# Shaping a Minibinder Against Campylobacter NAD Kinase

The starting design is a helical minibinder of 88 residues that finds no well-defined position on its target, NAD kinase from Campylobacter.

Target: MIDFSSLDCALVTTKDASTQKDAILKLEQILSHLGITMLLENHSAKELGRNDGLSKDEIFSRTKLVICLGGDGNYIGACRKFWEYGAYLFGVHTGRLGFLTDVVIDECAVFLAELKNGKFYLQQPKFLQAKLIKGQNFISKLAFNDITLMREKINSITQIDAFLDGKYFNSYIGDGLIISSPMGSTAYNMSAGGAIMHPQCEIYAITPVCSHALTQRPLILPSNFEVEFRSNDDVVVLMDGQDYVGLKDYDSLKVGISQTSINLIRRMGHDYFDVLRQKLRWGHQ

Starting design: MVKFFKSLVEEYKMIKEKIKEKKDNLSEEKLEQLKEHQEDFERNKDDAKETLKKLENGEGDEEDNKEKAASNLSEMQPASFEMRKLLR

In silico complex, binder last:
Amino acid sequence: MIDFSSLDCALVTTKDASTQKDAILKLEQILSHLGITMLLENHSAKELGRNDGLSKDEIFSRTKLVICLGGDGNYIGACRKFWEYGAYLFGVHTGRLGFLTDVVIDECAVFLAELKNGKFYLQQPKFLQAKLIKGQNFISKLAFNDITLMREKINSITQIDAFLDGKYFNSYIGDGLIISSPMGSTAYNMSAGGAIMHPQCEIYAITPVCSHALTQRPLILPSNFEVEFRSNDDVVVLMDGQDYVGLKDYDSLKVGISQTSINLIRRMGHDYFDVLRQKLRWGHQ
Amino acid sequence: MVKFFKSLVEEYKMIKEKIKEKKDNLSEEKLEQLKEHQEDFERNKDDAKETLKKLENGEGDEEDNKEKAASNLSEMQPASFEMRKLLR
């Protein structure tokens, strides 16, 4: 297990540093009181009017710890950006509790002290993988929450055909479909009627969006299944809202769970079901 | 990305027109839910529009701005879906 007892610097990252200036400065003070130097990416430093920003290589030569300030979207962005550096991440919020950003900024001093004393555990989810196939070649992309296949034009209807091991099994006719990881199940997947999937499950889901067929249901598959999708229609593929790609430029799309994971730091008292109760108002009248 | 953004905005214009048509026939609860989704959509639309302009002009960190815009678009889709569901 990684040892943070000698932690002396950490990256603080956020979606837009200029809108989070007060929170960043507060977090810098908290870190400083614990003997931890705040590191910033070049763009974040510039957005704050500072000149002490660092490149990713410079940051990760000094620390593996990334503190994500803001909502779940910023946290997911950091996971996508920093997984190849072996980053360990936790999320901090100043307002509403997130599924991923579960540390209140006022509690950061206590949590950082706990972290230095080894009072934490790791969650290590695996990314979804999208392989965009063209002839004998492919381009591989990762997604933390979901891969979506959606009609490009309003008022159009798309047909997306699905294959497992070369064998056709379904057509998705409507607005499109969502491929969701367990970590992503509470995002777009849930809005579209998909099941909430516990992060410990070795599964993923295909959830139809506005299907024309009344018999279509979300389909949950083992994590080792690779599904191939093909369409003759104008279909867009979006990985966590990143890497907008027209499927027409490729022969097909293969999706599954990759072997690539990310290290998420959790407090020892973290309760997944308590988060669900608060976010979804379970057990209320 | 720009094409997809424009498509979502056009869909939203049609949703707004349908809300005006059906307003008197919708329950108070449905109207409140529509308002919440409209606010979510519009906030993300405004943020995406600004970020997409930065990308067009080569301003700021390209990777960071792509992630920001993509995050906004990924929030706009479900909001649009929920509004259409309420208007059936």
């Amino acid at each position: 297990m990684i040892d943070f007892s000698s932690l002396d610097c950490a990256l603080v990252t956020t979606k837009d540093a200029s809108t989070q200036k007060d929170a960043i400065l507060k977090l810098e003070q908290i870190l400083s009181h614990l003997g931890i130097t705040m590191l910033l990416e070049n763009h974040s430093a510039k957005e704050l009017g500072r000149n002490d920003g660092l490149s990713k290589d410079e940051i990760f030569s000094r620390t593996k710890l990334v503190i994500c300030l803001g909502g779940d979207g910023n946290y997911i962005g950091a996971c996508r950006k920093f997984w190849e550096y072996g980053a360990y991440l936790f999320g901090v919020h100043t307002g509403r509790l997130g599924f991923l950003t579960d540390v209140v900024i006022d509690e950061c001093a206590v949590f950082l002290a706990e972290l230095k004393n080894g009072k934490f555990y790791l969650q290590q989810p695996k990314f979804l993988q999208a392989k965009l196939i063209k002839g004998q070649n492919f381009i591989s992309k990762l997604a933390f929450n979901d891969i979506t296949l959606m009609r490009e034009k309003i008022n159009s209807i798309t047909q997306i055909d699905a294959f497992l091991d070369g064998k056709y099994f379904n057509s998705y006719i409507g607005d499109g479909l969502i491929i969701s990881s367990p970590m992503g199940s509470t995002a777009y997947n849930m809005s579209a009627g998909g099941a909430i999937m516990h992060p410990q499950c070795e599964i993923y889901a295909i959830t139809p969006v506005c299907s024309h067929a009344l018999t279509q249901r979300p389909l949950i598959l083992p994590s080792n299944f690779e599904v191939e999708f093909r369409s003759n229609d104008d279909v867009v593929v979006l990985m966590d809202g990143q890497d907008y790609v027209g499927l027409k430029d490729y022969d097909s799309l293969k999706v599954g769970i990759s072997q690539t994971s990310i290290n998420l730091i959790r407090r020892m008292g973290h309760d997944y079901f308590d988060v669900l109760r608060q976010k979804l108002r379970w057990g209320h009248q | 990305m720009v094409k997809f953004f424009k498509s979502l905005v056009e869909e939203y214009k049609m949703i707004k027109e349908k809300i005006k048509e059906k307003k008197d026939n919708l329950s108070e609860e449905k109207l409140e839910q529509l308002k919440e989704h409209q606010e979510d959509f519009e906030r993300n639309k405004d943020d995406a529009k600004e970020t997409l302009k930065k990308l067009e002009n080569g301003e700021g960190d390209e990777e960071d701005n792509k992630e920001k815009a993509a995050s906004n678009l990924s929030e706009m889709q479900p909001a649009s879906f929920e509004m259409r569901k309420l208007l059936r």

All structures and effects here are computed, not measured, with each outcome drawn from a comparison of predicted interfaces. Every variant mutates the template, meaning the best design so far.

## The binder's third helix

Q: What does Lys68→Arg do?

A: It is expected to make little difference, so the template stays. Arginine lies against the target's Lys15 and forms salt bridges with Asp16 and Glu47, but these plausible pairings bring no advantage over the unsettled start.

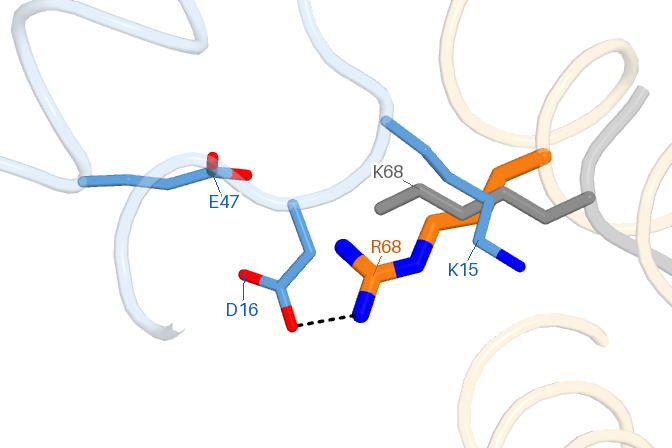
Lys68→Arg, with the old side chain in gray, the new one in orange, and the target's Lys15, Asp16 and Glu47 in blue. The close-ups each come from a single predicted structure, whose polar contacts are dashed; the discussion ignores those that don't recur across predictions.

Q: How does Gln77→Glu fare?

A: It is predicted to stabilize the complex greatly and becomes the template. The binder now has a defined position, with Glu77 resting on the target's Met150 and Tyr188, hydrogen bonding to that tyrosine and pairing with Arg151. The new negative charge probably helps locate the helix.

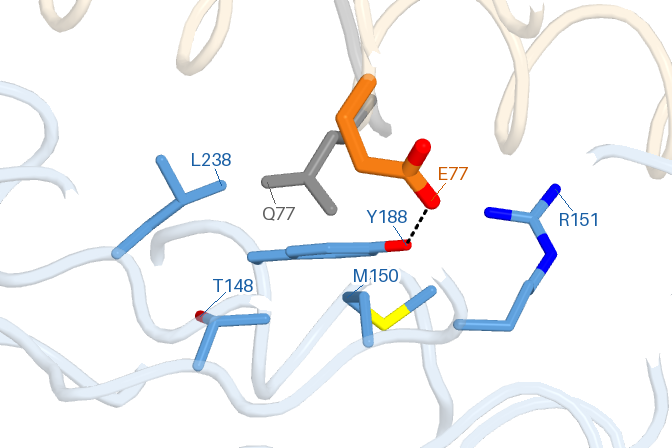
Gln77→Glu with the target's Met150, Arg151 and Tyr188.

## Contacts along the first and third helices

Q: What follows from Lys3→Glu, in the first helix?

A: The mutation is expected to help and is carried forward. Both side chains touch the target's Glu152, so the contacts do not explain the gain.

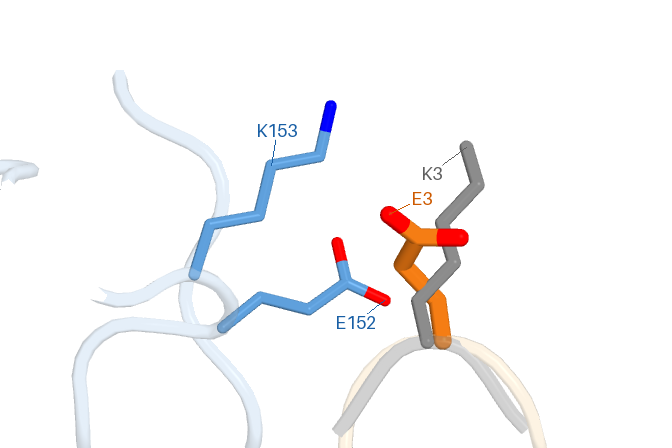
Lys3→Glu beside the target's Glu152 and Lys153.

Q: What about Leu73→Trp, in the third helix?

A: A large drop in affinity is expected, and leucine stays. Leu73 sits against the target's Tyr244, whereas the tryptophan variant has no reliable placement. The bulky double ring may not fit there.

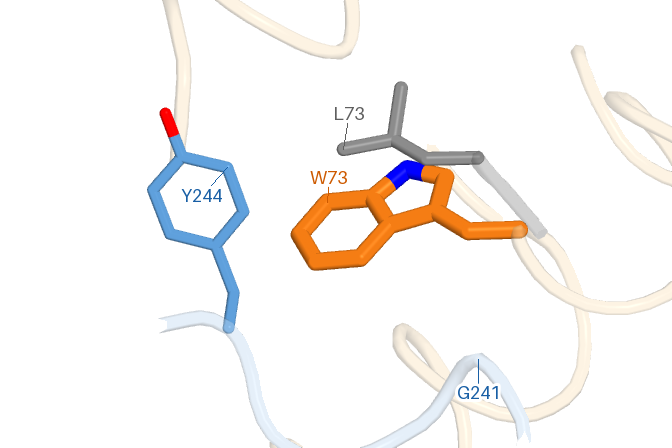
Leu73→Trp near the target's Gly241 and Tyr244.

Q: What is the effect of Phe4→Val, in the first helix?

A: It is predicted to destabilize the complex severely and is discarded. Phe4 spans the target's Glu152, Val236, Leu238 and Tyr244, and with valine the binder's position becomes uncertain. Valine is presumably too short to cover this largely hydrophobic patch.

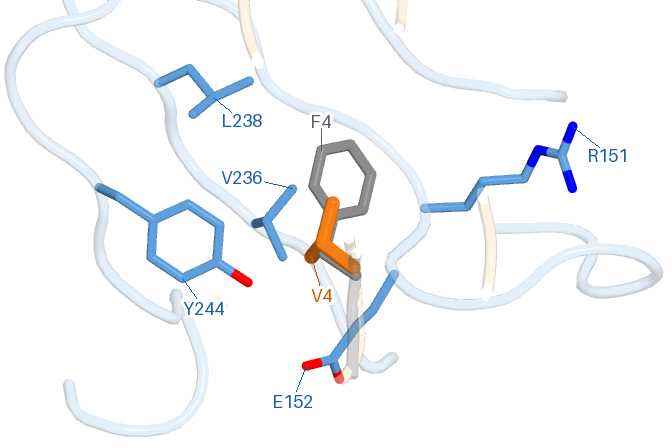
Phe4→Val, overlaid on the template's pose, with the target's Glu152, Val236, Leu238 and Tyr244.

Q: And Pro78→Gln, in the third helix?

A: This is expected to enhance affinity substantially, giving a new template. Either residue touches the target's Tyr188. Elsewhere, the binder's Ala70 gains contact with the target's Asp243, while the binder's Phe4 leaves the target's Leu238. Proline disrupts helical hydrogen bonding, so a long, helix-friendly replacement may seat the helix better.

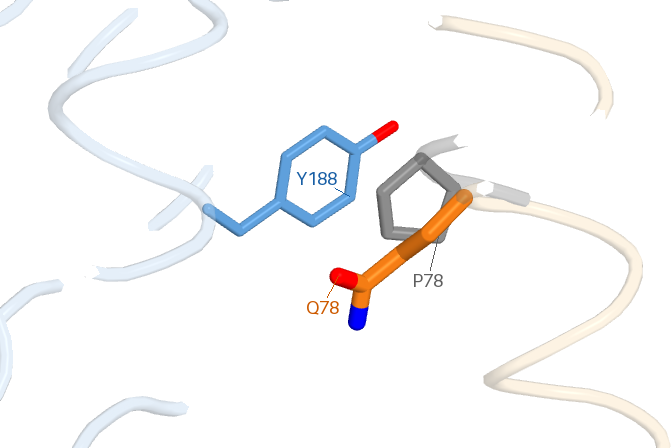
Pro78→Gln next to the target's Tyr188.

## The second helix and the Ile154 loop

Q: What does Glu29→Asp do in the second helix?

A: The predicted complex is about as stable as before, and the template is unchanged. Neither residue makes lasting contact with the target, which likely explains the indifference.

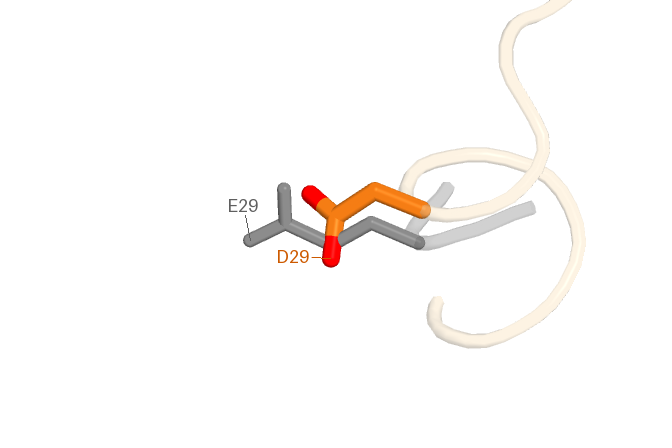
Glu29→Asp, with no target residue close enough to show.

Q: How does Met14→Phe, in the first helix, compare?

A: It is expected neither to help nor to hurt, so methionine remains. Both side chains lean on the target's Ile154, suggesting that either hydrophobic shape serves.

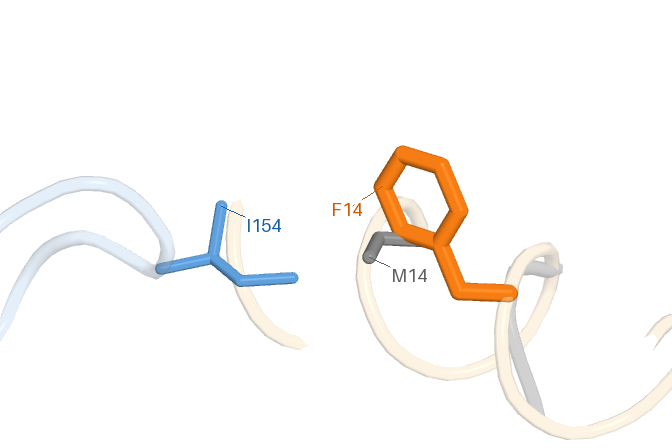
Met14→Phe alongside the target's Ile154.

Q: What comes of Ser7→Val, in the same helix?

A: It is expected to hurt badly and is dropped. Ser7 touches the target's Lys153 and hydrogen bonds to the backbone of Glu152 and Ile154. Valine touches these residues too, but has no hydroxyl to bond with them.

Other contacts shift. The binder's Met1, Phe4 and Glu77 gain interactions with the target's Tyr244, Met150 and Arg151, respectively, while the binder's Glu11 and Leu73 lose the target's Ile154 and Tyr244. The gains apparently cannot replace serine's hold on the loop.

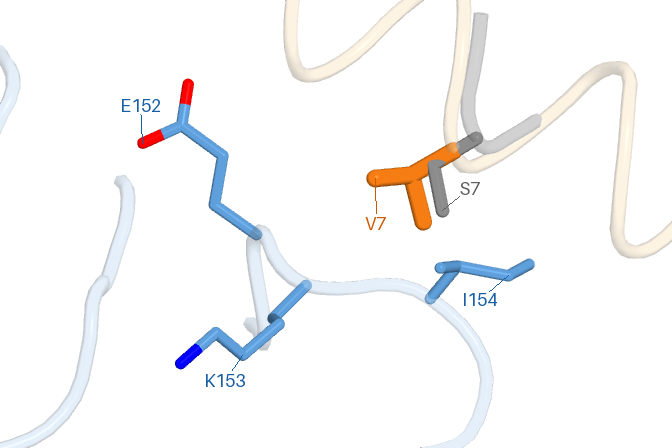
Ser7→Val with the target's Glu152, Lys153 and Ile154.

## Around the target's Tyr188 and Leu238

Q: What happens with Gln78→Asn?

A: Affinity is expected to fall sharply, so glutamine stays. Gln78 rests on the target's Tyr188, which asparagine only grazes. Shorter reach and a weaker preference for helices could both contribute.

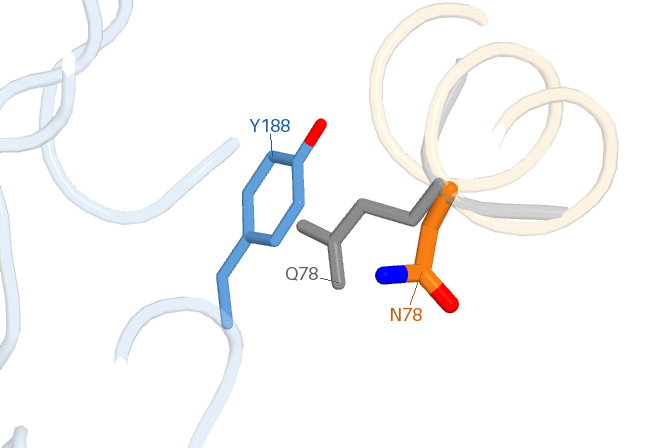
Gln78→Asn beside the target's Tyr188.

Q: How about Glu77→Leu?

A: It is predicted to destabilize the complex and is not kept. Leucine preserves the packing against the target's Met150 and Tyr188 but loses the hydrogen bond to the tyrosine. Filling the space seems insufficient without the carboxylate.

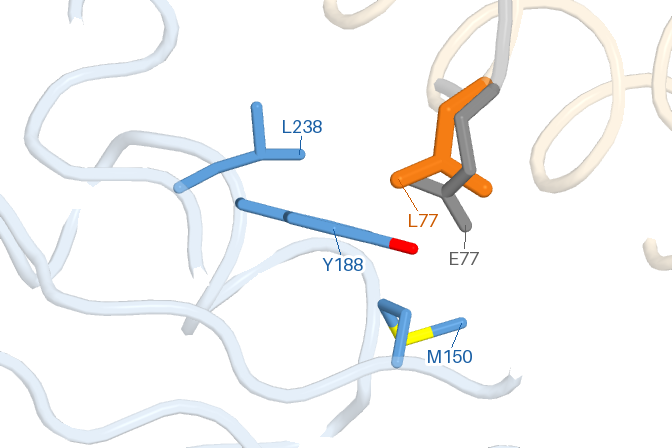
Glu77→Leu with the target's Met150, Tyr188 and Leu238.

Q: Where does Gln78→Arg leave the design?

A: Expected affinity is essentially level, and the template holds. Arginine keeps the contact with the target's Tyr188 and adds a hydrogen bond to Ser191, without evident benefit. What it shares with glutamine, length and compatibility with a helix, may matter most.

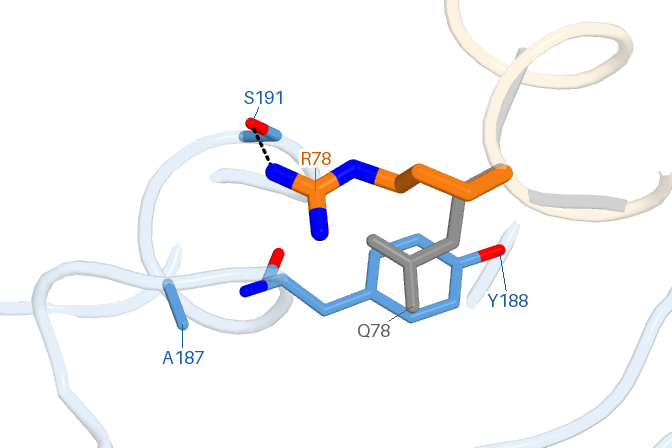
Gln78→Arg near the target's Tyr188 and Ser191.

Q: What does Ser74→Lys bring to the third helix?

A: The mutation is expected to hurt, so serine is retained. Ser74 sits against the target's Gly241. Lysine also reaches Leu238 and Asp240 and forms a salt bridge with Asp146. These additions do not explain the loss, though crowding or burying a charge might.

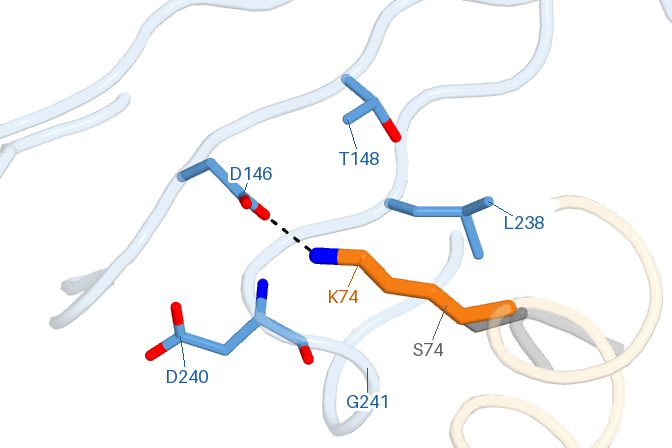
Ser74→Lys among the target's Asp146, Leu238, Asp240 and Gly241.

Q: What is the result of Phe4→Tyr, back in the first helix?

A: No real change in stability is predicted, and phenylalanine stays. Tyrosine covers the same target residues, Glu152, Val236 and Tyr244, although the binder's Glu3 and Ala70 slip away from the target's Glu152 and Asp243. Considered alongside valine, this suggests the aromatic ring is what counts.

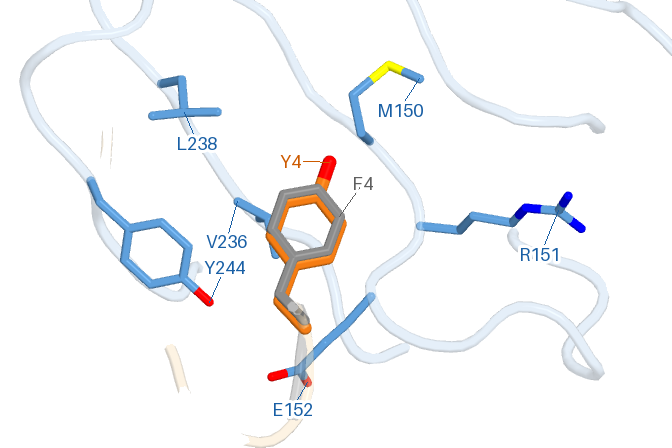
Phe4→Tyr with the target's Glu152, Val236 and Tyr244.

Q: How does Glu77→Lys perform?

A: It is expected to reduce affinity steeply and is set aside. Lysine scarcely meets the target's Met150 and Tyr188, and glutamate's hydrogen bond disappears. The binder's Glu11 also loses its salt bridge with the target's Arg151 and ends up near the like-charged Asp175. A positive charge at 77 probably unsettles this whole region.

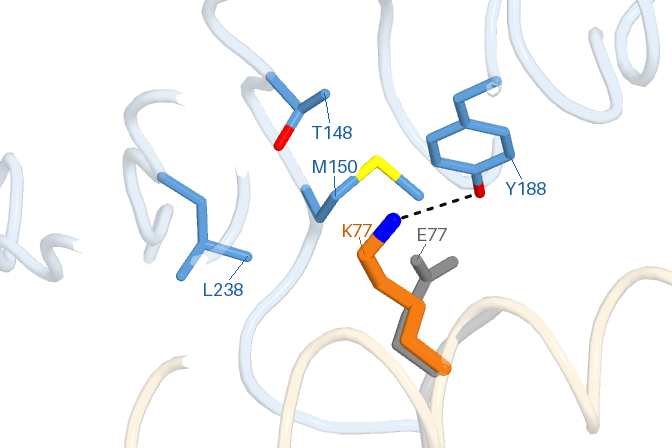
Glu77→Lys near the target's Met150 and Tyr188.

## The whole interface

The best design combines Lys3→Glu + Gln77→Glu + Pro78→Gln. It is predicted to form a far more stable complex than the start, with a confidently placed interface.

Final design: MVEFFKSLVEEYKMIKEKIKEKKDNLSEEKLEQLKEHQEDFERNKDDAKETLKKLENGEGDEEDNKEKAASNLSEMEQASFEMRKLLR

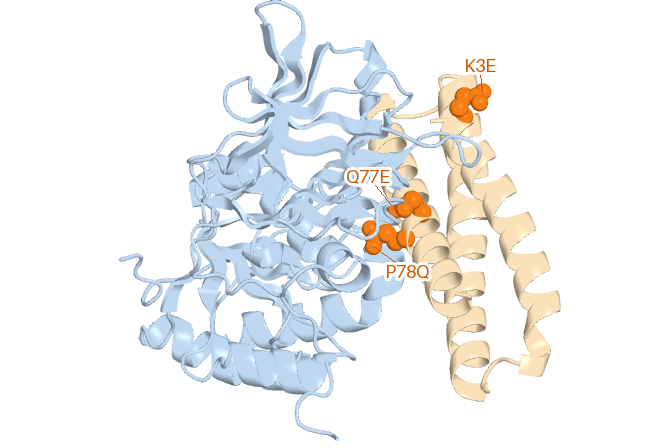
The final complex, with the target in pale blue, the binder in pale orange and the mutated side chains as orange spheres.

On the binder's first helix, the predictions favor an aromatic ring at 4 against the target's Val236 and Tyr244, and serine at 7 to bond with the backbone of the target's Glu152 loop. They prefer glutamate to lysine at 3 and accept methionine or phenylalanine at 14.

On the third helix, they favor leucine at 73, a small residue at 74, and glutamate at 77 with a long, helix-friendly side chain at 78, the last two meeting the target's Tyr188. The binder's Phe81 also nestles against that tyrosine, and its Glu11 and Arg84 pair with the target's Arg151 and Asp175, though these positions go untested.

The predictions argue against valine at 4 or 7, tryptophan at 73, lysine at 74, loss or reversal of the charge at 77, and proline or asparagine at 78. An added salt bridge or hydrogen bond does not by itself promise a better design.